Student: The site on this target, the PurS subunit of phosphoribosylformylglycinamidine synthase from Thermoplasmatales, features a loop proline with antibody side chains gathered around it. The binder is an antibody Fv.

The target sequence: MKAKIEVTYLPNVEDPEALSIEKNLSMLGYNGIKGLSIKKIYEFTLDDDSYNVLDEIAGRILTNPVIQSYKIIRD

The starting design: VH: QVQLQQSGPELEKPGASVKISCKASGYSIYAYLINWVKQSHGKSLEWIGLIALFNGQTSYNQKFRGKATLTVDKSSSTAYMDLLSLTSEDSAVYFCARGPRSNRSLDYWGSGTPVTVSS VL: DIELTQSPAIMSASPGEKVTMTCSASSSIYSIHWYQQKSGTSPKRWIYDTSNLASGVPGRFSGSGSGNSYSLTISSVEAEDDATYYCQQNYGTTLTFGSGTKVEIK

Backbone model:
Amino acid sequence: MKAKIEVTYLPNVEDPEALSIEKNLSMLGYNGIKGLSIKKIYEFTLDDDSYNVLDEIAGRILTNPVIQSYKIIRD
Amino acid sequence: QVQLQQSGPELEKPGASVKISCKASGYSIYAYLINWVKQSHGKSLEWIGLIALFNGQTSYNQKFRGKATLTVDKSSSTAYMDLLSLTSEDSAVYFCARGPRSNRSLDYWGSGTPVTVSS
Amino acid sequence: DIELTQSPAIMSASPGEKVTMTCSASSSIYSIHWYQQKSGTSPKRWIYDTSNLASGVPGRFSGSGSGNSYSLTISSVEAEDDATYYCQQNYGTTLTFGSGTKVEIK
């Protein structure tokens, strides 16, 4: 059984990786690119009894609660 | 059923401090934050800050730094707000409200704690 | 920080009228949330992510907008809609509220 945890930054909280890539794209002449956002997807293989721990893993371990959010997607 | 139970009304003197509470129950805490909101005279709403019940991490409105301190007792799922050096301008109703981390709306509100600072 | 300006501050309506109120942001934002507050009670989330009705909100309510300009519409007001409506945004890490639109039903 598979589940996905999708992690994103809050709107307009700057993601340093996205900013670095945007700067590189601009320096290479890709000036039509107006923004980049990155979503991290963590895909877990787990038994049915482990679904209760996904909220704790996502909330405590994978994300900073002040600047990031998460969504759990079940297959 | 989601519940946010706030402590009762407070009457304090200028210069004192007060600690108000918000006990959360009925939901999984990892996807939500507890926010504190000040409402003066039933009008303007001002966001004070937020706290994560599961680890005590906070974020504050700059206006309230030095005025408000947010803490949590994890074992009782209770958030606290300390208001320091009270003045008459601190007289208001203070709400705790739960907000999903995904959109930071405030989807459930406590009933509010009136704080009156007598002059 | 982004400032939210609500208009009008106060309005009157008779039952059955269509009511529209606005929330304008000082710069472009992604979405807005709306709250209803009746006198002496806590605010209730009414509309979230611009256009989604919160659970239990009557279908006569709708939200719309993008960029700097957002609105809440009541297609046919009822006496129970007498309340103050607040908009709220969360751009960045700070939450801010508009000053409210008070709707008075005659």

How do they meet?

Tutor: The structures here are computed, and so is every binding outcome; nothing is measured. That proline is Pro65. The heavy chain covers it, the helix spanning Asp55 to Arg60, and Tyr70 on a strand, while the light chain faces the loop from Leu10 to Asn12. Antibody residues carry H: or L:, target residues have no prefix, and numbering is sequential along each chain.

Student: The first step is L:p.Tyr30Asn, in CDR-L1. The tyrosine rests on Pro11 and hydrogen-bonds to Asn12. What happens?

Tutor: The variant is predicted to bind better and becomes the running best. Asparagine keeps the Pro11 contact, though not the bond. L:Tyr91 now reaches Pro11, and H:Arg104 bonds to the Pro65 backbone, so a smaller residue may let its neighbours settle closer.

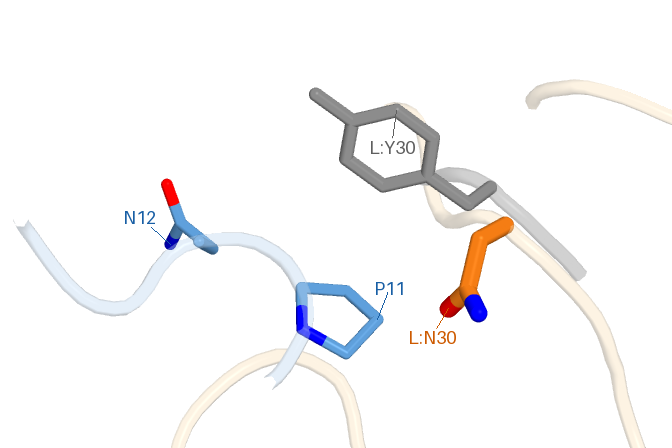
L:p.Tyr30Asn beside Pro11 and Asn12, with the old side chain gray, the new one orange and target residues blue. These views use one predicted model apiece and draw its polar contacts as dashes; the text follows the consensus of the predictions, so the two can differ.

Student: What about H:p.Tyr30Lys, in CDR-H1? This tyrosine lies against Asp55, Glu56 and Arg60.

Tutor: It is predicted to bind far more weakly, and no reliable pose emerges. Lysine might seem suited to the acidic residues, but it probably cannot replace a flat ring lying along the helix, and Arg60 could repel it.

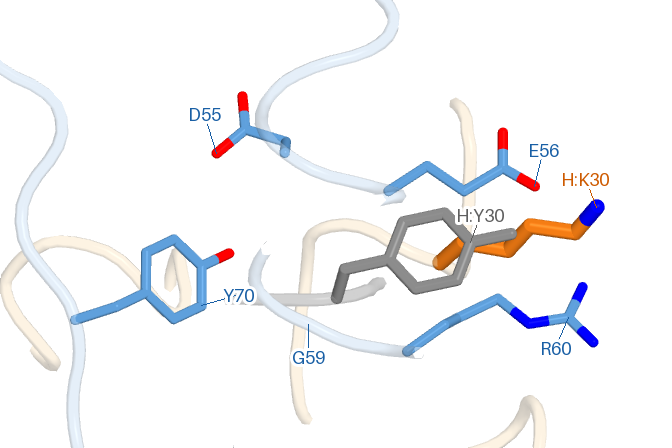
H:p.Tyr30Lys with Asp55, Glu56, Gly59, Arg60 and Tyr70.

Student: Next come H:p.Ser28Asp and H:p.Phe54Leu. The serine grazes Asp55, and the CDR-H2 phenylalanine covers Gly59, Arg60 and Pro65.

Tutor: Binding is predicted to weaken greatly, leaving the placement uncertain. Aspartate could repel Asp55, and leucine may cover the flat patch at Gly59 less well than a ring. Either could be responsible.

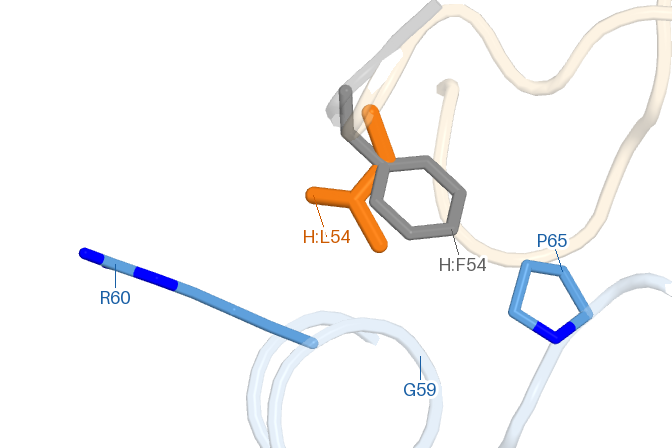
H:p.Phe54Leu near Gly59, Arg60 and Pro65.

Student: And H:p.Thr58Leu with H:p.Arg104Ile? The threonine just brushes Val66, while the CDR-H3 arginine bonds to the backbone of Pro65 and Val66.

Tutor: That pair is predicted to bind much worse, with no dependable model of the complex. An isoleucine side chain cannot donate hydrogen bonds to backbone carbonyls, a plausible cause, though the leucine may contribute.

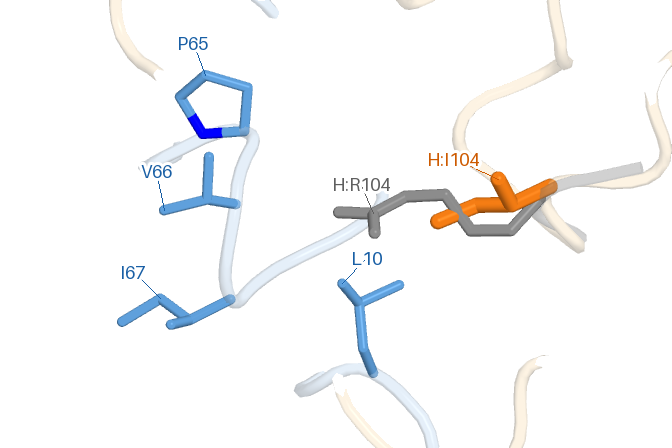
H:p.Arg104Ile with Leu10, Pro65, Val66 and Ile67.

Student: How does H:p.Ser28Gly fare, given that serine's faint contact with Asp55?

Tutor: Predicted binding is about the same, so the running best stays. Glycine makes no lasting contact, which suggests the serine contributes little in this design.

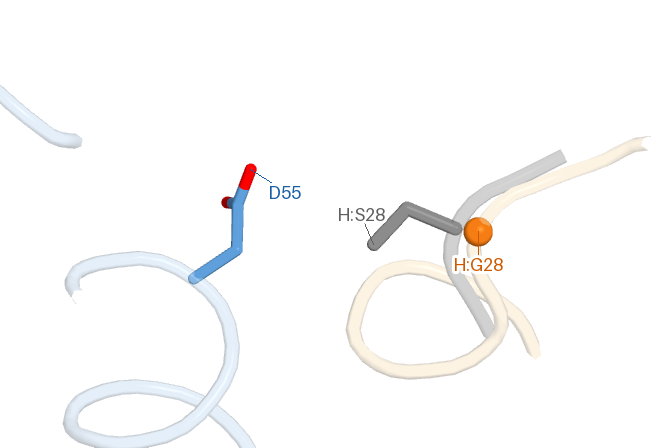
H:p.Ser28Gly near Asp55.

Student: Now H:p.Arg101Ser, H:p.Ser102Ile and H:p.Arg104Leu, all in CDR-H3. H:Arg101 bonds to Thr63 and the backbone of Gly59 and Gln68, and lies against Pro65 and Tyr70. H:Ser102 skims Ser69, and H:Arg104 holds the Pro65 and Val66 backbone.

Tutor: Together they are predicted to weaken binding sharply, and the pose is unresolved. Losing both arginines presumably dismantles the hydrogen-bond network, although no mutation can be singled out.

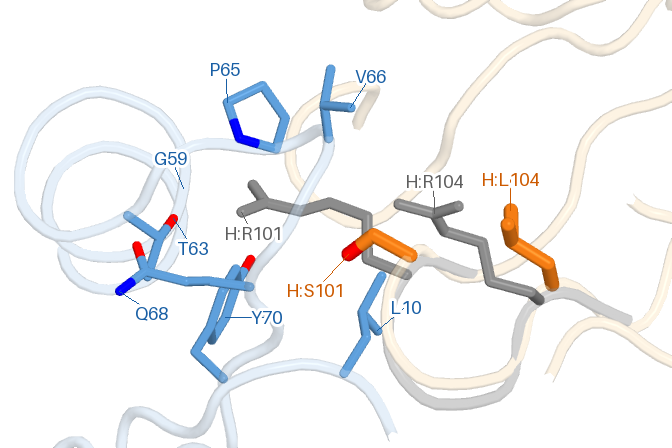
H:p.Arg101Ser and H:p.Arg104Leu laid onto the earlier design's pose, with Leu10, Gly59, Thr63, Pro65, Val66, Gln68 and Tyr70.

Student: Suppose the rings trade identities, with H:p.Tyr30Phe and H:p.Phe54Tyr? One lies on Asp55, Glu56 and Arg60, the other on Gly59, Arg60 and Pro65.

Tutor: The prediction is essentially unchanged, and the swap is not kept. Both rings retain their partners, and H:Tyr54 adds a bond to the Gly59 backbone. The aromatic surface appears to matter more than the hydroxyl.

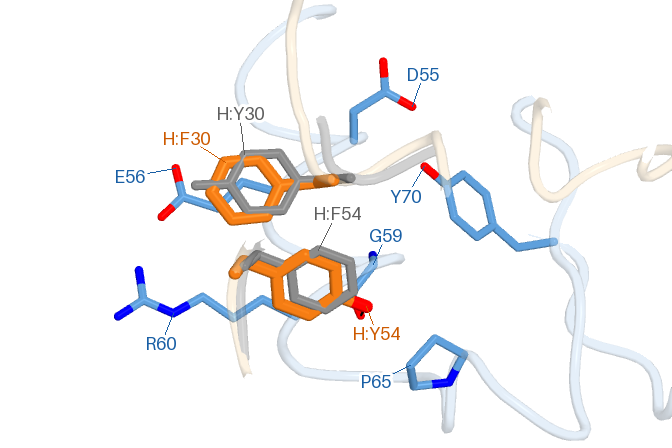
H:p.Tyr30Phe and H:p.Phe54Tyr with Asp55, Glu56, Gly59, Arg60, Pro65 and Tyr70.

Student: The next step combines H:p.Tyr30Lys and H:p.Phe54Tyr, at those same helix-facing rings, with L:p.Tyr91Leu, whose tyrosine touches Pro11 and Asn12.

Tutor: It is predicted to bind far worse, without a trustworthy pose. The lysine did comparable damage alone, so this says little about the other mutations.

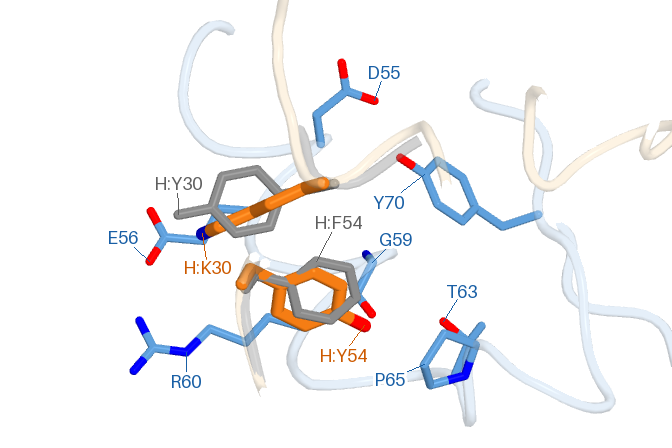
H:p.Tyr30Lys and H:p.Phe54Tyr laid onto the earlier design's pose, with Asp55, Glu56, Gly59, Arg60, Thr63, Pro65 and Tyr70.

Student: What of H:p.Thr58Ser, L:p.Ile29Asp and L:p.Asn90Leu? The threonine grazes Val66, and the other two have no stable target contact.

Tutor: This variant is predicted to bind more tightly, and all three enter the running best. H:Ser58 still grazes Val66, and L:Asp29 stays off the target. L:Leu90 and H:Arg104 now meet Leu10, and L:Thr93 meets Val66, while L:Asn30, L:Tyr91 and L:Gly92 let go of Pro11. Burying Leu10 against another leucine may explain the gain, but that mutation is not isolated.

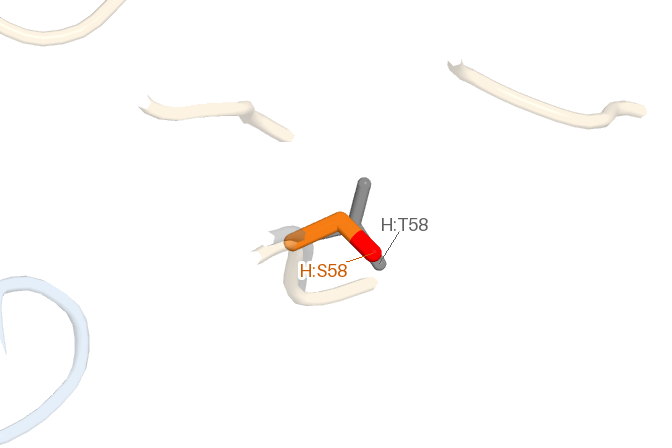
H:p.Thr58Ser, with no target residue close enough to be drawn.

Student: Then H:p.Ala31Gly and L:p.Ser31Pro? The alanine now only brushes Tyr70, and the serine makes no regular contact.

Tutor: They are predicted to strengthen binding, and both join the running best. H:Gly31 makes a backbone hydrogen bond to Tyr70, as alanine did in the starting design, and H:Ser28 bonds to Asp55. Glycine may ease the approach of CDR-H1, while proline, which stays off the target, might stiffen CDR-L1. Their shares are unknown.

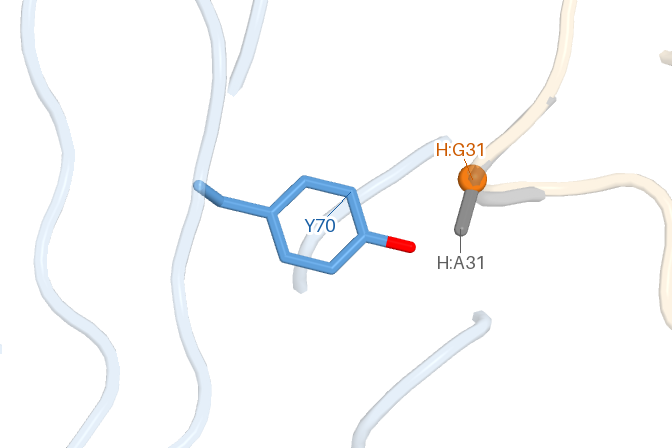
H:p.Ala31Gly beside Tyr70.

Student: How about H:p.Arg104Ile with L:p.Leu90Pro? Both old residues touch Leu10, and the arginine also bonds to the Pro65 and Val66 backbone.

Tutor: Weaker binding is predicted. Isoleucine still touches Leu10 but lacks those bonds, and proline loses Leu10. L:Gly92 regains its backbone bond with Pro11, while H:Ser59 leaves Val66. Nonpolar contact alone seems a poor substitute for arginine, though the proline may share the blame.

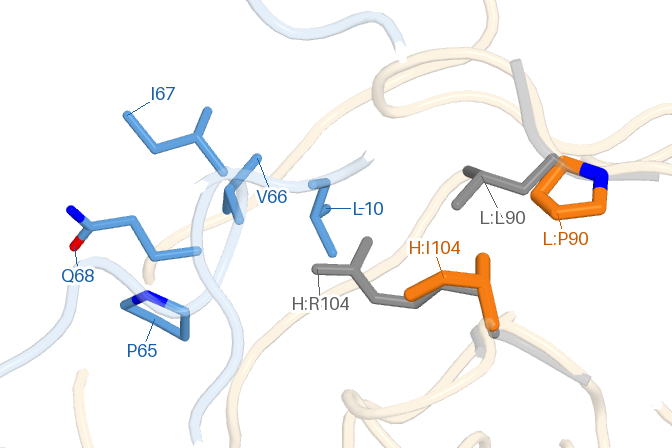
H:p.Arg104Ile and L:p.Leu90Pro with Leu10, Pro65, Val66, Ile67 and Gln68.

Student: Next are H:p.Ser58Thr, L:p.Pro31Asp and L:p.Leu90Asn. The serine skims Val66, the proline has no steady partner, and the leucine rests on Leu10.

Tutor: The design is predicted to bind worse. Threonine still skims Val66, and neither new light-chain residue engages the target. L:Asn30 recovers Pro11, but H:Ser59 loses Val66. This fits a useful role for L:Leu90 without proving it.

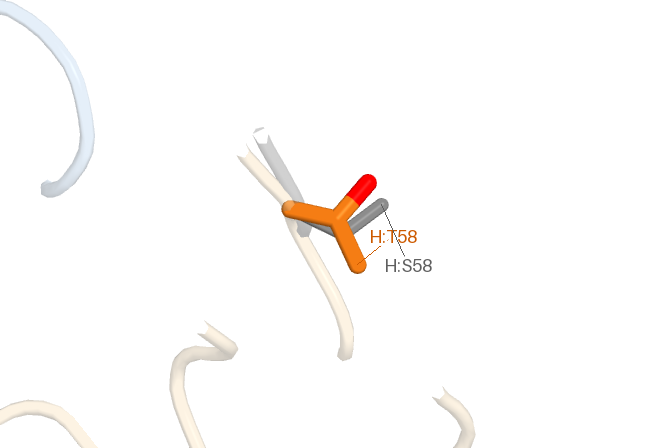
H:p.Ser58Thr, with no target residue near enough to show.

Student: What does H:p.Leu33Ser do? That leucine only just reaches Pro65.

Tutor: It is predicted to weaken binding. Serine falls short of the target, and H:Arg104 loses Leu10, although H:Arg101 gains a bond to the Asn64 backbone. Perhaps the leucine supports the neighbouring CDR-H3 loop; its own slight contact explains little.

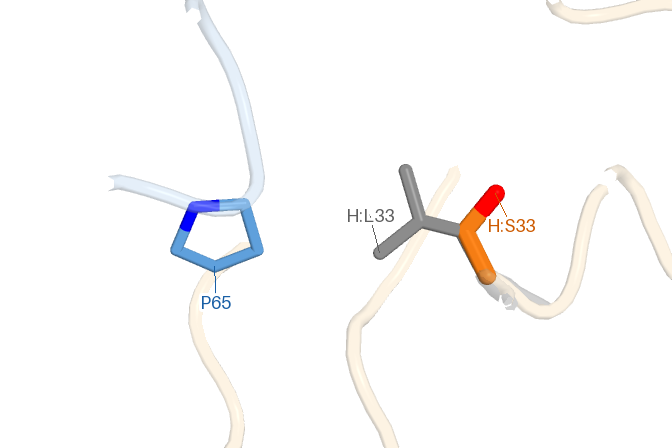
H:p.Leu33Ser near Pro65.

Student: Consider H:p.Tyr30Met, H:p.Arg101Gly and H:p.Ser102Asn. They replace the ring on the helix, the arginine bonded to Gly59, Thr63 and Gln68, and the serine grazing Ser69.

Tutor: The predicted binding is far weaker, and no convincing pose forms. Two extensive contacts are altered at once, with glycine probably leaving a hollow beside Pro65, so methionine cannot be judged separately.

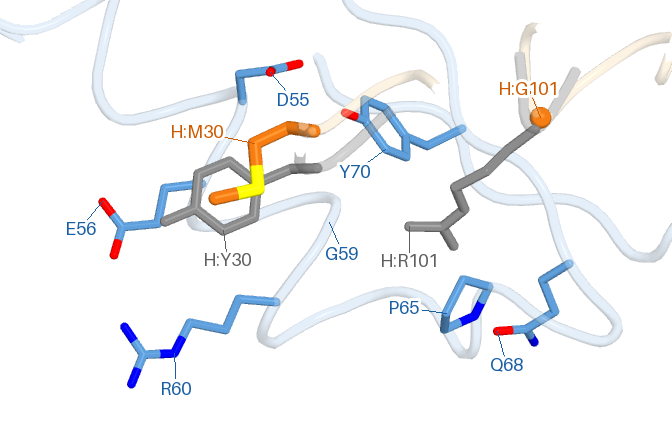
H:p.Tyr30Met and H:p.Arg101Gly with Asp55, Glu56, Gly59, Arg60, Pro65, Gln68 and Tyr70.

Student: And H:p.Tyr30Ile alone, where the ring meets Asp55, Glu56 and Arg60?

Tutor: That is predicted to bind more weakly. Isoleucine touches Glu56, Gly59 and Arg60 but misses Asp55. Bonds also vanish between H:Ser28 and Asp55, H:Gly31 and Tyr70, and H:Arg101 and Gln68. A branched side chain apparently seats the loop less well than a ring.

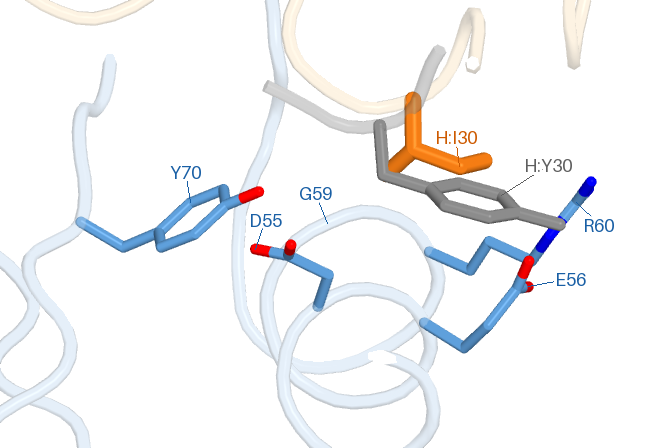
H:p.Tyr30Ile with Asp55, Glu56, Gly59, Arg60 and Tyr70.

Student: What about H:p.Phe54Gln, H:p.Ser59Asp and H:p.Arg101Tyr? The phenylalanine covers Gly59, Arg60 and Pro65, the serine touches Val66, and the arginine bonds to Gly59, Thr63 and Gln68.

Tutor: The set is predicted to bind much worse. Glutamine bonds to the Gly59 backbone but loses the ring's packing, and aspartate still touches Val66. Tyrosine lies against Gly59, Thr63, Pro65 and Tyr70 without arginine's bonds. H:Arg104 trades its bond to Val66 for one to Gln68, and CDR-H1 loses its bonds to Asp55 and Tyr70. Filling the space is seemingly insufficient, though the causes are entangled.

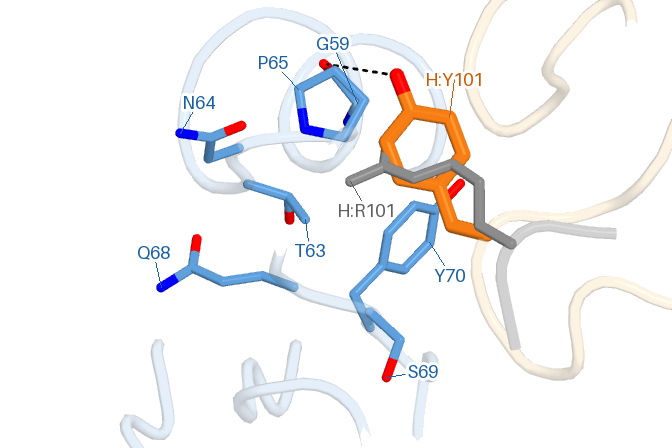
H:p.Arg101Tyr among Gly59, Thr63, Asn64, Pro65, Gln68, Ser69 and Tyr70.

Student: Now H:p.Gly31Trp and H:p.Arg104Gly. The glycine's backbone bonds to Tyr70, and the arginine reaches Leu10, Pro65 and Val66.

Tutor: A large loss of binding is predicted. Tryptophan keeps the backbone bond and adds packing against Tyr70, but H:Gly104 holds nothing. H:Ser59 and L:Thr93 lose Val66, and L:Asn30 loses a bond to Asn12. The missing arginine is the likelier cause, though tryptophan is untested alone.

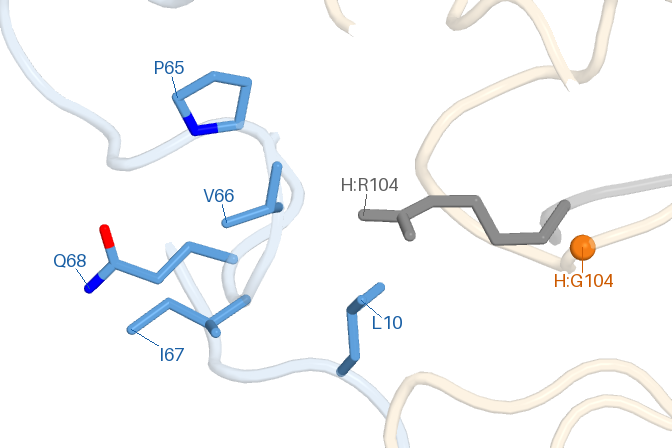
H:p.Arg104Gly with Leu10, Pro65, Val66, Ile67 and Gln68.

Student: And H:p.Ser102Thr with H:p.Arg104Thr? The serine brushes Ser69, and the arginine again bridges Leu10 and the Pro65 and Val66 backbone.

Tutor: These are predicted to bind far more weakly. H:Thr102 merely grazes Tyr70 and Lys71, H:Thr104 grazes Pro11, and H:Ser28 loses its bond to Asp55. Threonine can donate a hydrogen bond but is probably too short to reach that backbone.

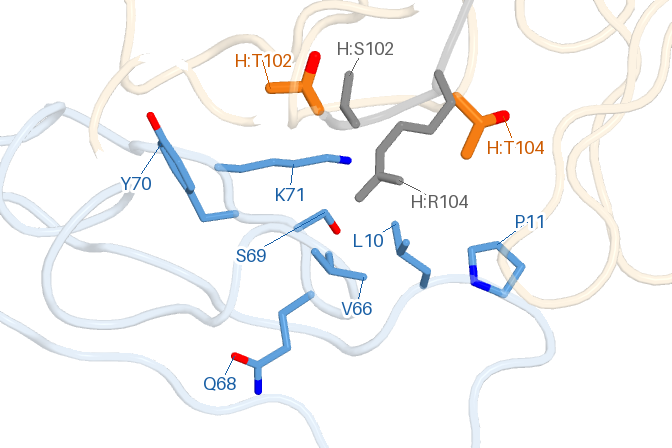
H:p.Arg104Thr and H:p.Ser102Thr with Leu10, Pro11, Val66, Gln68, Ser69, Tyr70 and Lys71.

Student: Which design comes out best overall?

Tutor: The one carrying H:p.Ala31Gly, H:p.Thr58Ser, L:p.Ile29Asp, L:p.Tyr30Asn, L:p.Ser31Pro and L:p.Asn90Leu. It is predicted to bind far better than the start, with moderate confidence in the modelled interface.

Its sequence: VH: QVQLQQSGPELEKPGASVKISCKASGYSIYGYLINWVKQSHGKSLEWIGLIALFNGQSSYNQKFRGKATLTVDKSSSTAYMDLLSLTSEDSAVYFCARGPRSNRSLDYWGSGTPVTVSS VL: DIELTQSPAIMSASPGEKVTMTCSASSSDNPIHWYQQKSGTSPKRWIYDTSNLASGVPGRFSGSGSGNSYSLTISSVEAEDDATYYCQQLYGTTLTFGSGTKVEIK

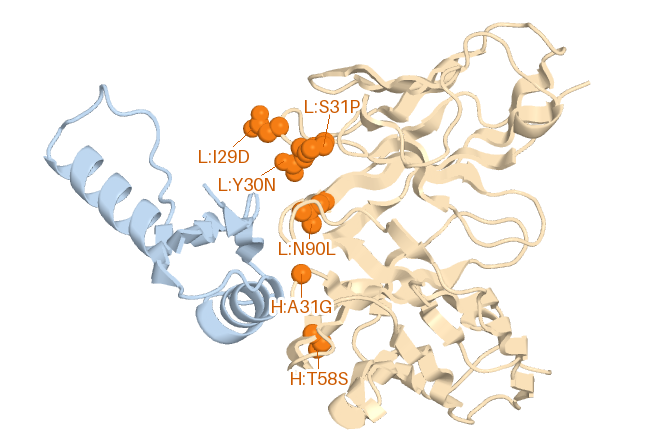
The whole final complex, with the target pale blue, the binder pale orange and side chains that differ from the start as orange spheres.

Student: So what does this target want from a binder?

Tutor: The predictions favor long hydrogen-bond donors around Pro65: H:Arg101 for Thr63 and the Gly59 and Gln68 backbone, and H:Arg104 for the Pro65 and Val66 backbone. Every variant lacking either is predicted to bind worse, though always with other mutations present. They also favor aromatic rings at H:30 and H:54 against the helix, with tyrosine or phenylalanine apparently acceptable, and leucine over serine at H:33.

Around that core, they favor asparagine over tyrosine at L:30 and, less certainly, leucine at L:90 against Leu10 and glycine at H:31 beside Tyr70. They argue against lysine or isoleucine at H:30, non-aromatic replacements at H:54, and exchanging either arginine for a side chain that is short or offers only packing.